# Substitutions in a nanobody against tail protein X

The target was tail protein X from Cloacibacillus evryensis: MRTITTMSGDTWDVIAWRIWGDGADQGHMADLIGANQQHVQTAMFPGNVTLAVPEITEEEPASVPPWRQ

The starting nanobody (VHH) was: QVQLQESGGGLVQAGGSLRLSCAASGTIISDYNAGWYRQAPGKEREFVATILGDDFTFYADSVKGRFTISRDNAKNTVYLQMNSLKPEDTAVYYCAVLENPPGVRRYWGQGTQVTVSS

Predicted structure:
């Protein structure tokens, strides 16, 4: 499981940017918050908090053979 | 096999309201983080709203105050109440559910069209 450690003053958007870079958006923030639900109420982090980094596999609607339905 | 089926889309005038539904099968939706995304023609799919296992909600800035995500666990269904609709809300809306770690998978529905006319 991949993790990241907060820096003092970090907010969710800054942490998401550190993980995903300039392409980070509110969807990335939502995924990060969802992986760390114990922290949903945190607006600004102290340093040295360990957060899980979600590693997401996208599963599009499956097209399955009829005999496997 | 997780399957998601969106419904409730349609044509509505600006200022109007719609409620989208996402019925899940092959899983218990309360065990997942659920969300709504949308994709307008020529644009990338963008995040709209999410609801977490403890019913904590998070919204994109563009919809905050106008849209409400909710869940009915008895019906295994997630909803998106869309109020004060604007032409820029026109898009195909997708439901998604995200497994909790480890081995996180996100499953997608096939989408429902929302068209907001001026």
């Amino acid at each position: 499981m991949r993790t990241i450690t907060t820096m003092s003053g970090d907010t969710w958007d800054v942490i998401a940017w550190r993980i995903w870079g300039d392409g980070a958006d509110q969807g990335h923030m939502a995924d990060l918050i969802g992986a760390n639900q114990q922290h949903v109420q945190t607006a600004m982090f102290p340093g040295n908090v360990t957060l899980a980094v979600p590693e997401i596999t996208e599963e599009e609607p499956a097209s399955v053979p009829p005999w496997r339905q | 096999q997780v399957q998601l089926q969106e419904s409730g889309g349609g044509l509505v005038q600006a200022g109007g309201s719609l409620r989208l539904s996402c019925a899940a099968s092959g899983t218990i939706i309360s065990d997942y983080n659920a969300g709504w995304y949308r994709q307008a023609p020529g644009k990338e799919r963008e995040f709209v709203a999410t609801i977490l296992g403890d019913d904590f909600t998070f919204y994109a800035d563009s919809v905050k105050g106008r849209f409400t995500i909710s869940r009915d666990n008895a019906k295994n269904t997630v909803y998106l109440q869309m109020n004060s609709l604007k032409p820029e809300d026109t898009a195909v809306y997708y439901c998604a559910v995200l497994e909790n770690p480890p081995g996180v998978r996100r499953y997608w529905g096939q989408g429902t069209q929302v068209t907001v006319s001026s």

Numbering is sequential along each chain and follows no antibody scheme. Structures and binding outcomes alike were computed, not measured.

The site had two parts. The nanobody's CDR2, with help from CDR1 and the framework, lay against a largely helical stretch of the target from Gln26 to Val40. CDR3 paired with the target's acidic strand around Ile56 to Glu59. Each mutant was compared with its parent, the best design up to that point.

## Leu52→Tyr, Asp54→Val and Phe58→Leu

One would expect this CDR2 mutant to bind more tightly than the starting design. Tyr52 kept leucine's packing on target Gly34 and Gln37, reached Ile33, and hydrogen-bonded to the Ala30 backbone. Asp54 had only grazed target Gln37, whereas Val54 hydrogen-bonded to it through its backbone and packed on both it and Val40.

Leu58 kept target Met29 and Ala30 but gave up Gln26 and Ile33, and the binder's Asn33 lost its bond to Gly34. The gains apparently outweighed the losses, though no single substitution could be credited. All three were carried forward as the new parent.

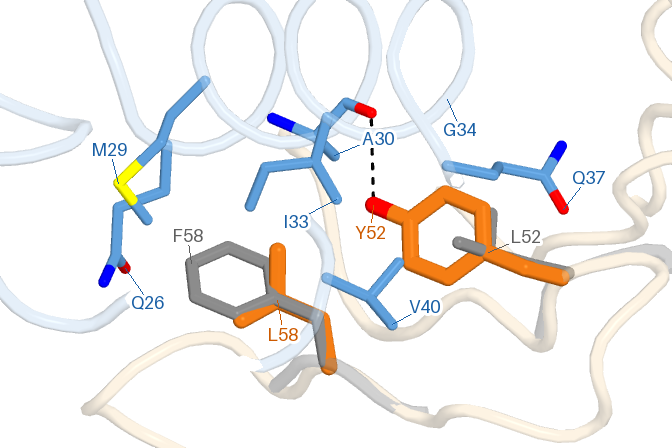
Leu52→Tyr and Phe58→Leu beside target Met29, Ala30, Ile33 and Gln37, with old side chains gray, new ones orange and target residues blue. In every panel, a dashed line is a polar contact in that particular model; the description keeps to bonds found in a majority of the models.

## Tyr52→Arg, Gly53→Tyr and Leu58→Ile

With these CDR2 substitutions, the binder was expected to bind far less tightly. The parent's contacts along the target helix were replaced by no reliable binding arrangement, so the cause could not be traced. The parent stayed.

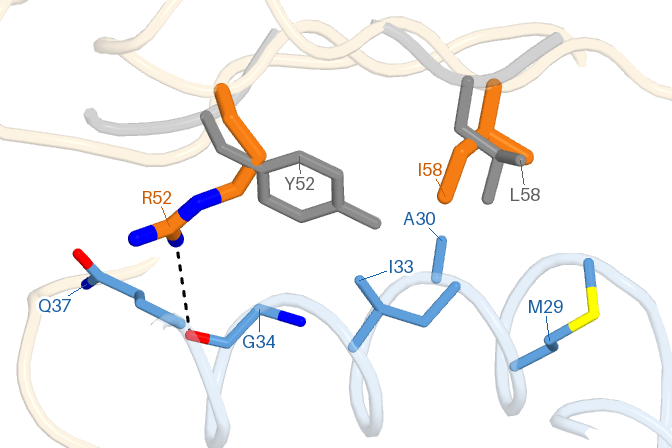
Tyr52→Arg and Leu58→Ile near target Met29, Ala30, Ile33 and Gln37.

## Tyr52→Arg

Taken alone, Tyr52→Arg left predicted affinity greatly diminished and was dropped. Arginine retained only the packing on target Gln37, losing Ala30, Ile33 and Gly34. The binder's Asn33 and Val54 also let go of Gln37, although Phe56 gained target Ile33. A flexible, charged chain probably could not replace a ring lying against the helix.

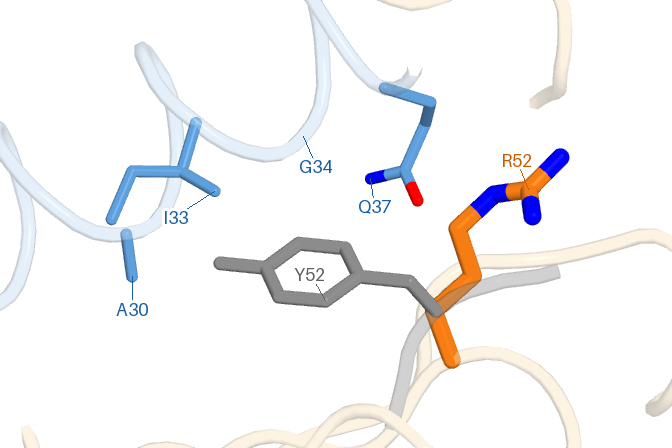
Tyr52→Arg beside target Ala30, Ile33, Gly34 and Gln37.

## Val104→Thr

Next came Val104→Thr in CDR3. It did not change predicted binding, so valine stayed. Threonine kept the backbone hydrogen bond with target Thr57 and added packing on Ile56, while the binder's Pro101 reached target Ala35. These additions evidently mattered little.

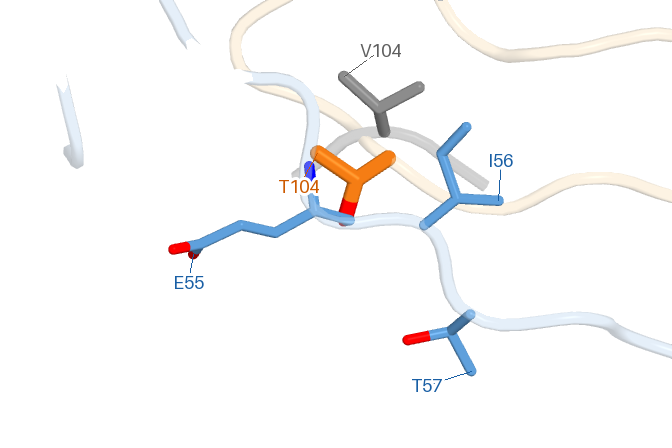
Val104→Thr beside target Glu55, Ile56 and Thr57.

## Phe56→Arg

Phe56→Arg in CDR2 sharply weakened modelled binding and was discarded. Arginine still packed on target Val40, and the binder's Tyr52 now did too, but Val54 lost its hold on Gln37 and Val40. The ring may have supported the neighboring loop as well as touching the target.

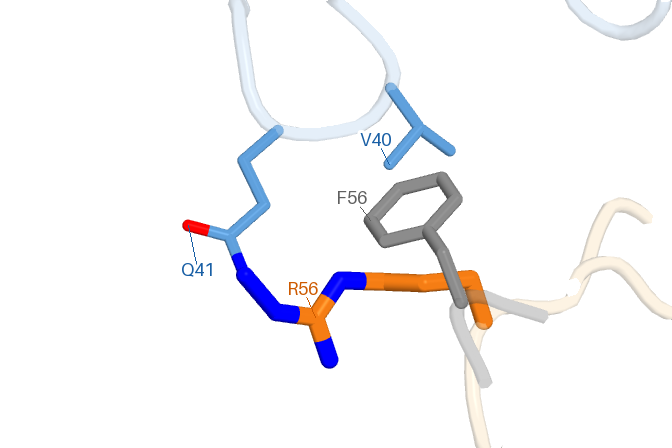
Phe56→Arg near target Val40 and Gln41.

## Phe56→Leu, Leu58→Asn and Tyr107→Trp

These substitutions appeared to leave predicted affinity much lower, and the parent stood. Leu56 and Trp107 maintained packing on target Val40 and Glu59, respectively, but polar Asn58 merely brushed the Met29 and Ala30 that leucine had covered. The binder's Val54 again lost its contacts, consistent with a role for the ring at 56, although Asn58 could also have contributed.

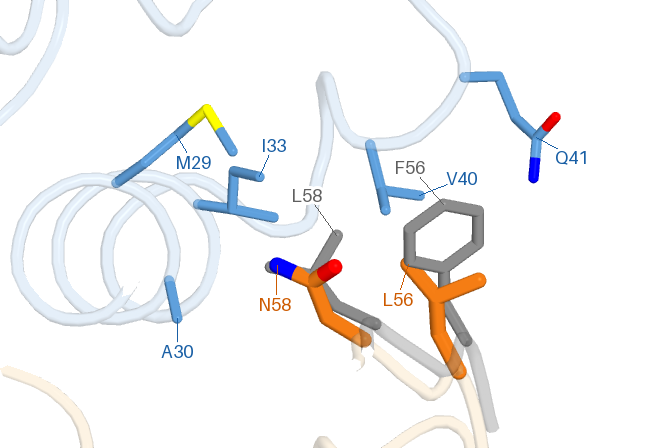
Leu58→Asn and Phe56→Leu near target Met29, Ala30, Ile33 and Val40.

## Gly53→Ser, Val54→Asn and Val104→Ile

One would expect this mutant to bind about as tightly as the parent, which was retained. Ser53 hydrogen-bonded to target Gln37, which glycine had hardly touched. Asn54 kept valine's Gln37 contacts but lost Val40. Ile104 preserved the backbone bond with target Thr57 and added packing on Ile56. Small gains and losses may have cancelled.

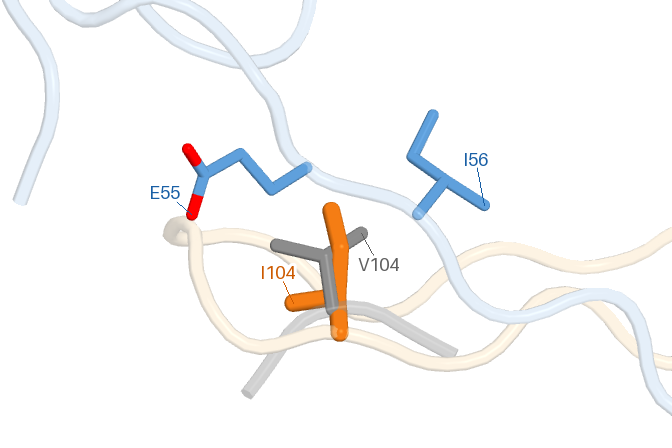
Val104→Ile beside target Glu55 and Ile56.

## Gly53→Tyr, Val104→Met and Arg106→His

With this combination, the binder was expected to bind much less tightly, so it was set aside. Tyr53 gained packing on target Gln37, and Met104 on Ala35 and Pro54. In CDR3, His106 kept arginine's backbone bonds with target Thr57 and Glu59 and hydrogen-bonded to Glu58, but the salt bridges to Asp31 and Glu58 vanished. Losing that charge was a plausible cause, though not an isolated one.

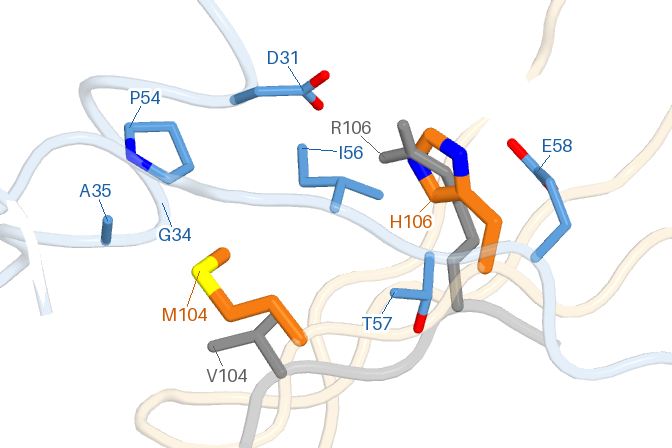
Arg106→His and Val104→Met near target Asp31, Ala35, Pro54, Ile56 and Glu58.

## Leu58→Tyr

After Leu58→Tyr, predicted affinity held steady, and leucine stayed. Tyrosine extended the packing from target Met29 and Ala30 to Gln26 and Ile33, and hydrogen-bonded to Gln26. The larger footprint brought no evident benefit, suggesting that leucine already covered what mattered.

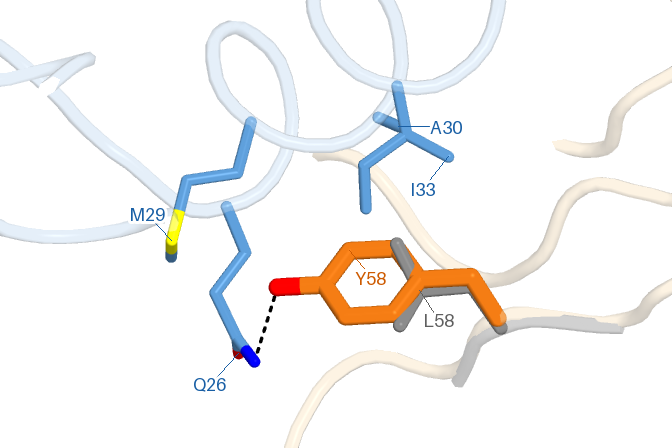
Leu58→Tyr beside target Gln26, Met29, Ala30 and Ile33.

## Asn33→Val, Tyr52→Leu and Val54→Ala

Consider these three together. They hurt predicted binding and were not kept. In CDR1, Val33 traded a hydrogen bond to target Gln37 for packing on Gly34. Leu52 still touched target Ile33 and Gln37 but had no hydroxyl for the Ala30 backbone, and Ala54 made no lasting contact. A new backbone bond from the binder's Tyr59 to target Gln26 apparently could not offset the combined losses.

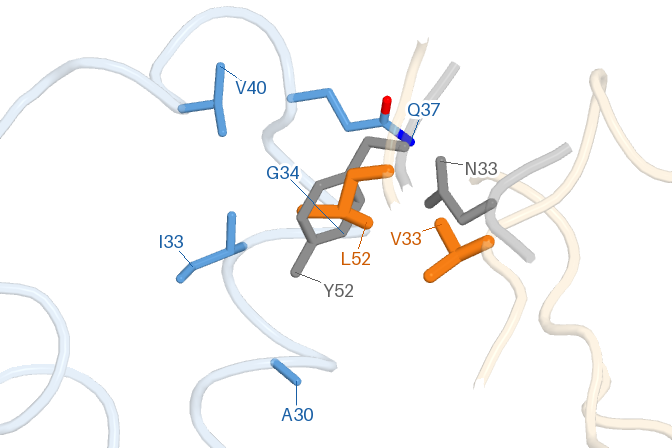
Tyr52→Leu and Asn33→Val near target Ala30, Ile33, Gly34 and Gln37.

## Phe56→Tyr

Phe56→Tyr left modelled binding essentially unchanged, so phenylalanine remained. Tyrosine kept the packing on target Val40 and added a hydrogen bond to its backbone. The binder's Val54 kept its contacts this time, supporting the idea that an aromatic ring at 56 steadied the loop.

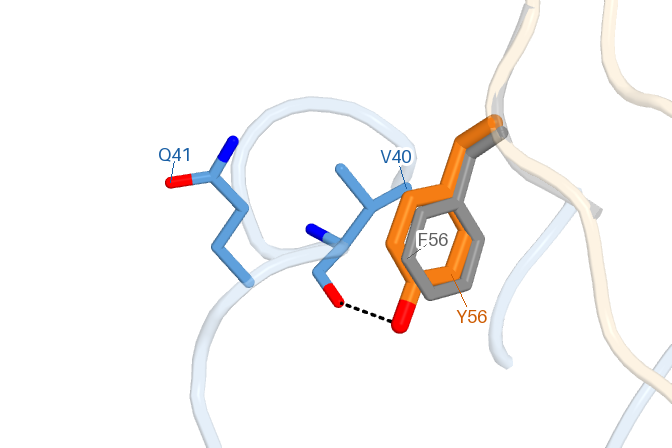
Phe56→Tyr near target Val40 and Gln41.

## Tyr107→Gln

It seemed that Tyr107→Gln in CDR3 left predicted affinity where it was. Glutamine packed on target Glu59 as tyrosine had, so this contact apparently needed no ring. The parent was kept.

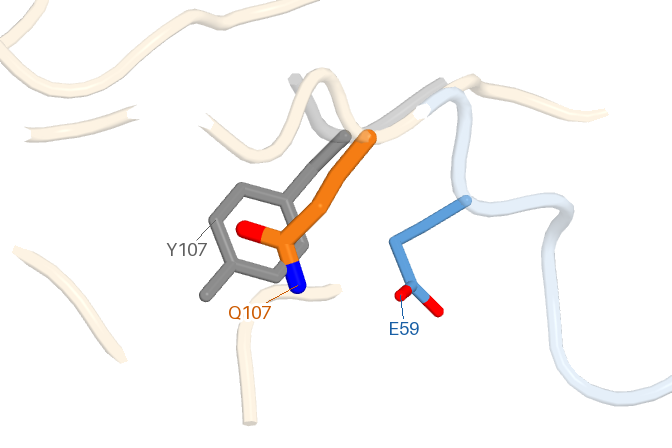
Tyr107→Gln beside target Glu59.

## Arg106→Leu

One would expect the Arg106→Leu mutant to bind far more weakly than the parent, and it was dropped. Only packing on target Ile56 survived. The salt bridges to Asp31 and Glu58 and the backbone bonds with Thr57 and Glu59 disappeared, as did the bond from the binder's Trp108 to Glu58. Arginine's positive charge probably anchored CDR3 between the target's helix and strand.

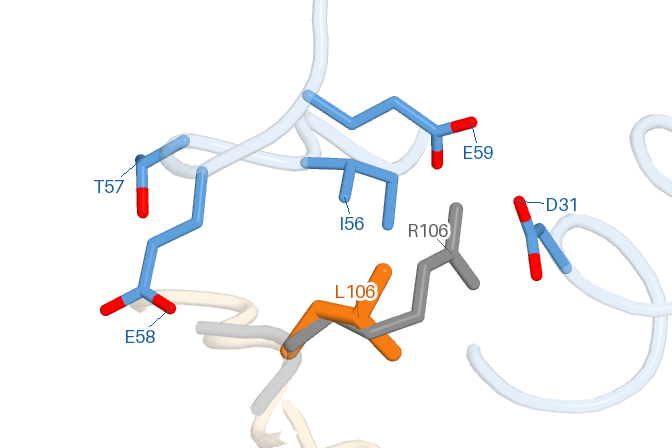
Arg106→Leu among target Asp31, Ile56, Thr57, Glu58 and Glu59.

## Tyr59→Phe

With Tyr59→Phe in CDR2, the binder was expected to bind just as tightly. Either ring only skimmed target Gln26, so the hydroxyl presumably contributed little. Tyrosine stayed.

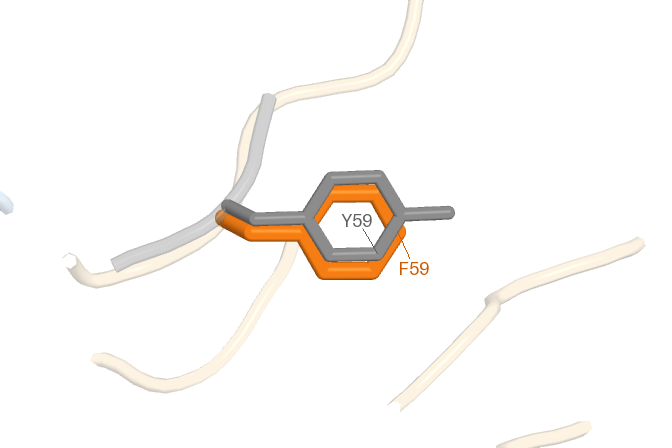
Tyr59→Phe, with no target residue close enough to be drawn.

## Gly53→Ala, Val104→Phe and Tyr107→Met

For this mutant, predicted affinity matched that of the parent, which remained in place. Ala53, like glycine, scarcely reached target Gln37. Phe104 kept the backbone bond with target Thr57 and added Ile56 packing, while Met107 took over the contact with Glu59. All three positions seemed to have some latitude.

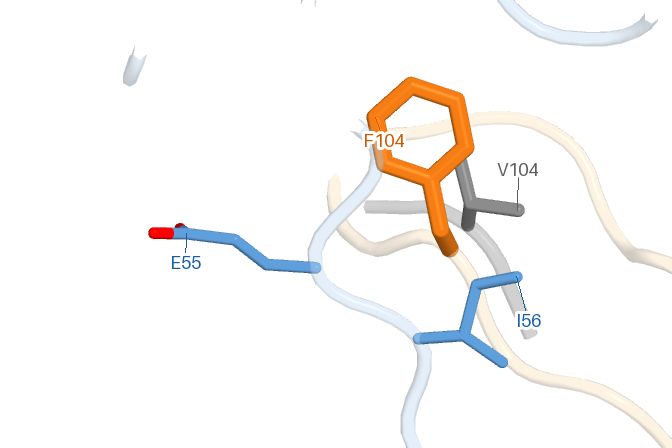
Val104→Phe beside target Glu55 and Ile56.

## Leu58→Ile, Arg106→Val and Tyr107→Phe

Now take this trio. It badly hurt predicted binding and was discarded. No dependable complex emerged, leaving no new contacts to compare. Removing arginine's salt bridges was a likely cause, given Arg106→Leu, but Ile58 had also appeared in the earlier mutant that lacked a reliable arrangement.

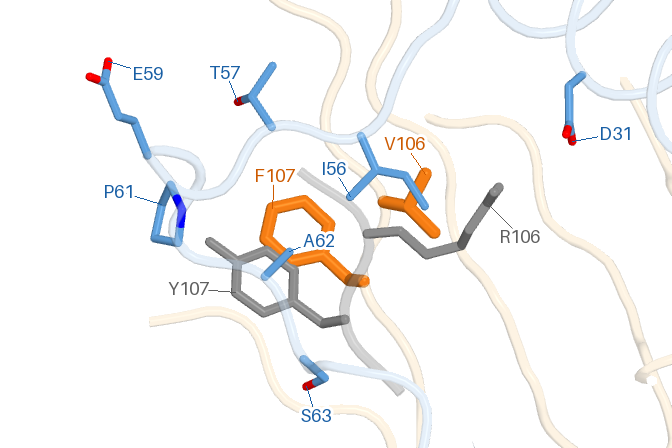
Arg106→Val and Tyr107→Phe near target Asp31, Ile56, Thr57 and Glu59.

## Thr50→Glu

Thr50→Glu in CDR2 weakened modelled binding, and threonine was retained. It had only lightly touched target Ala30, whereas glutamate brought a negative charge close to target Asp31. Repulsion probably outweighed the packing that the binder's Tyr52 gained on Ala30.

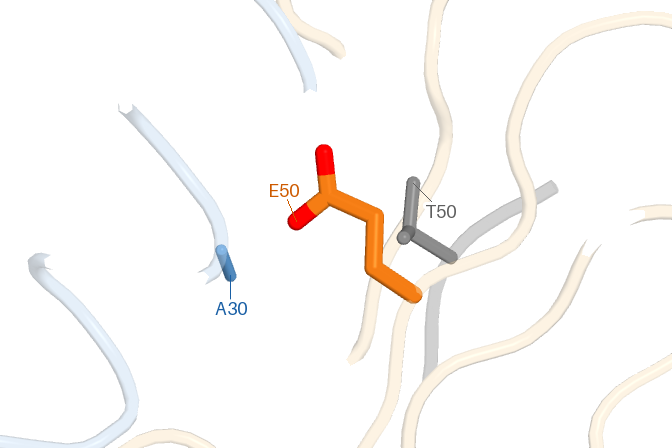
Thr50→Glu beside target Ala30.

## Val104→Gln

Val104→Gln appeared to leave predicted affinity higher, and it was carried forward. Gln104 kept the backbone bond with target Thr57 and added another with Glu55. It also packed on Ile56, and the binder's Pro101 reached target Ala35, but both had occurred with threonine without benefit. The longer backbone pairing was therefore the likelier explanation, though the contacts did not show why glutamine encouraged it.

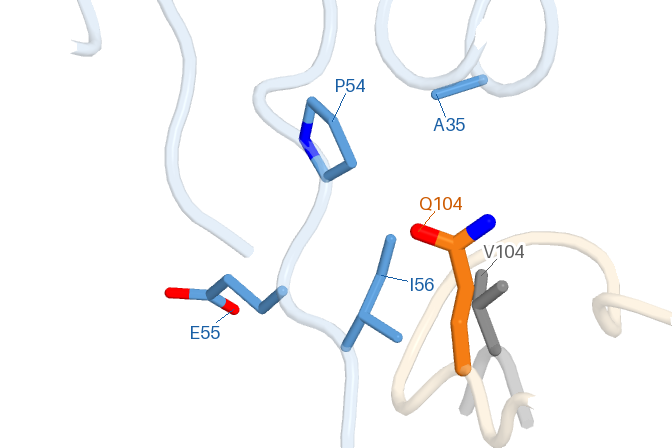
Val104→Gln near target Ala35, Pro54, Glu55 and Ile56.

## The resulting design

The best design overall carried Leu52→Tyr, Asp54→Val, Phe58→Leu and Val104→Gln. It was predicted to bind far better than the starting nanobody, with a confidently modelled interface.

Its sequence was: QVQLQESGGGLVQAGGSLRLSCAASGTIISDYNAGWYRQAPGKEREFVATIYGVDFTLYADSVKGRFTISRDNAKNTVYLQMNSLKPEDTAVYYCAVLENPPGQRRYWGQGTQVTVSS

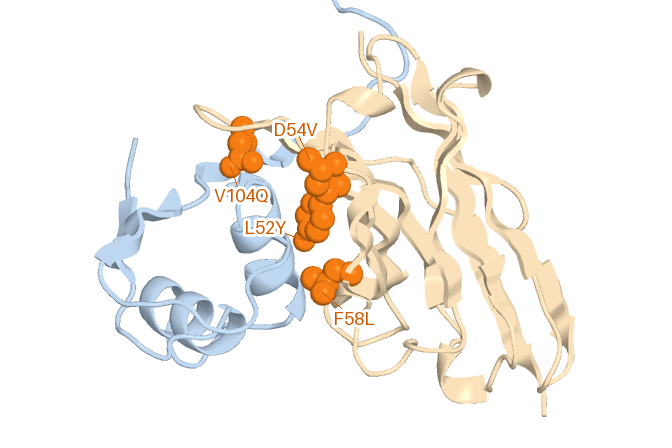
The whole final complex, with the target pale blue, the binder pale orange and the side chains that differ from the start as orange spheres.

## What this target wants from a binder

Along the strand, the predictions favored arginine at binder position 106, bridging target Asp31 and Glu58, and glutamine at 104, extending the backbone pairing to Glu55. Position 107 tolerated tyrosine, glutamine or methionine.

Along the helix, they favored tyrosine at binder position 52, an aromatic ring at 56, and leucine or tyrosine at 58. Target Gln37 was held by the binder's Asn33 and by valine or asparagine at 54, with small residues tolerated at 53. The binder's Phe47, Asp61, Arg105 and Trp108 also made contacts but were never varied.

The predictions argued against replacing Arg106, putting arginine at 52 or 56, or placing an acidic side chain at 50, near target Asp31. Extra contacts alone often brought no computed gain, so the favored designs were those that first preserved the salt bridges, the strand pairing and the hold on Gln37.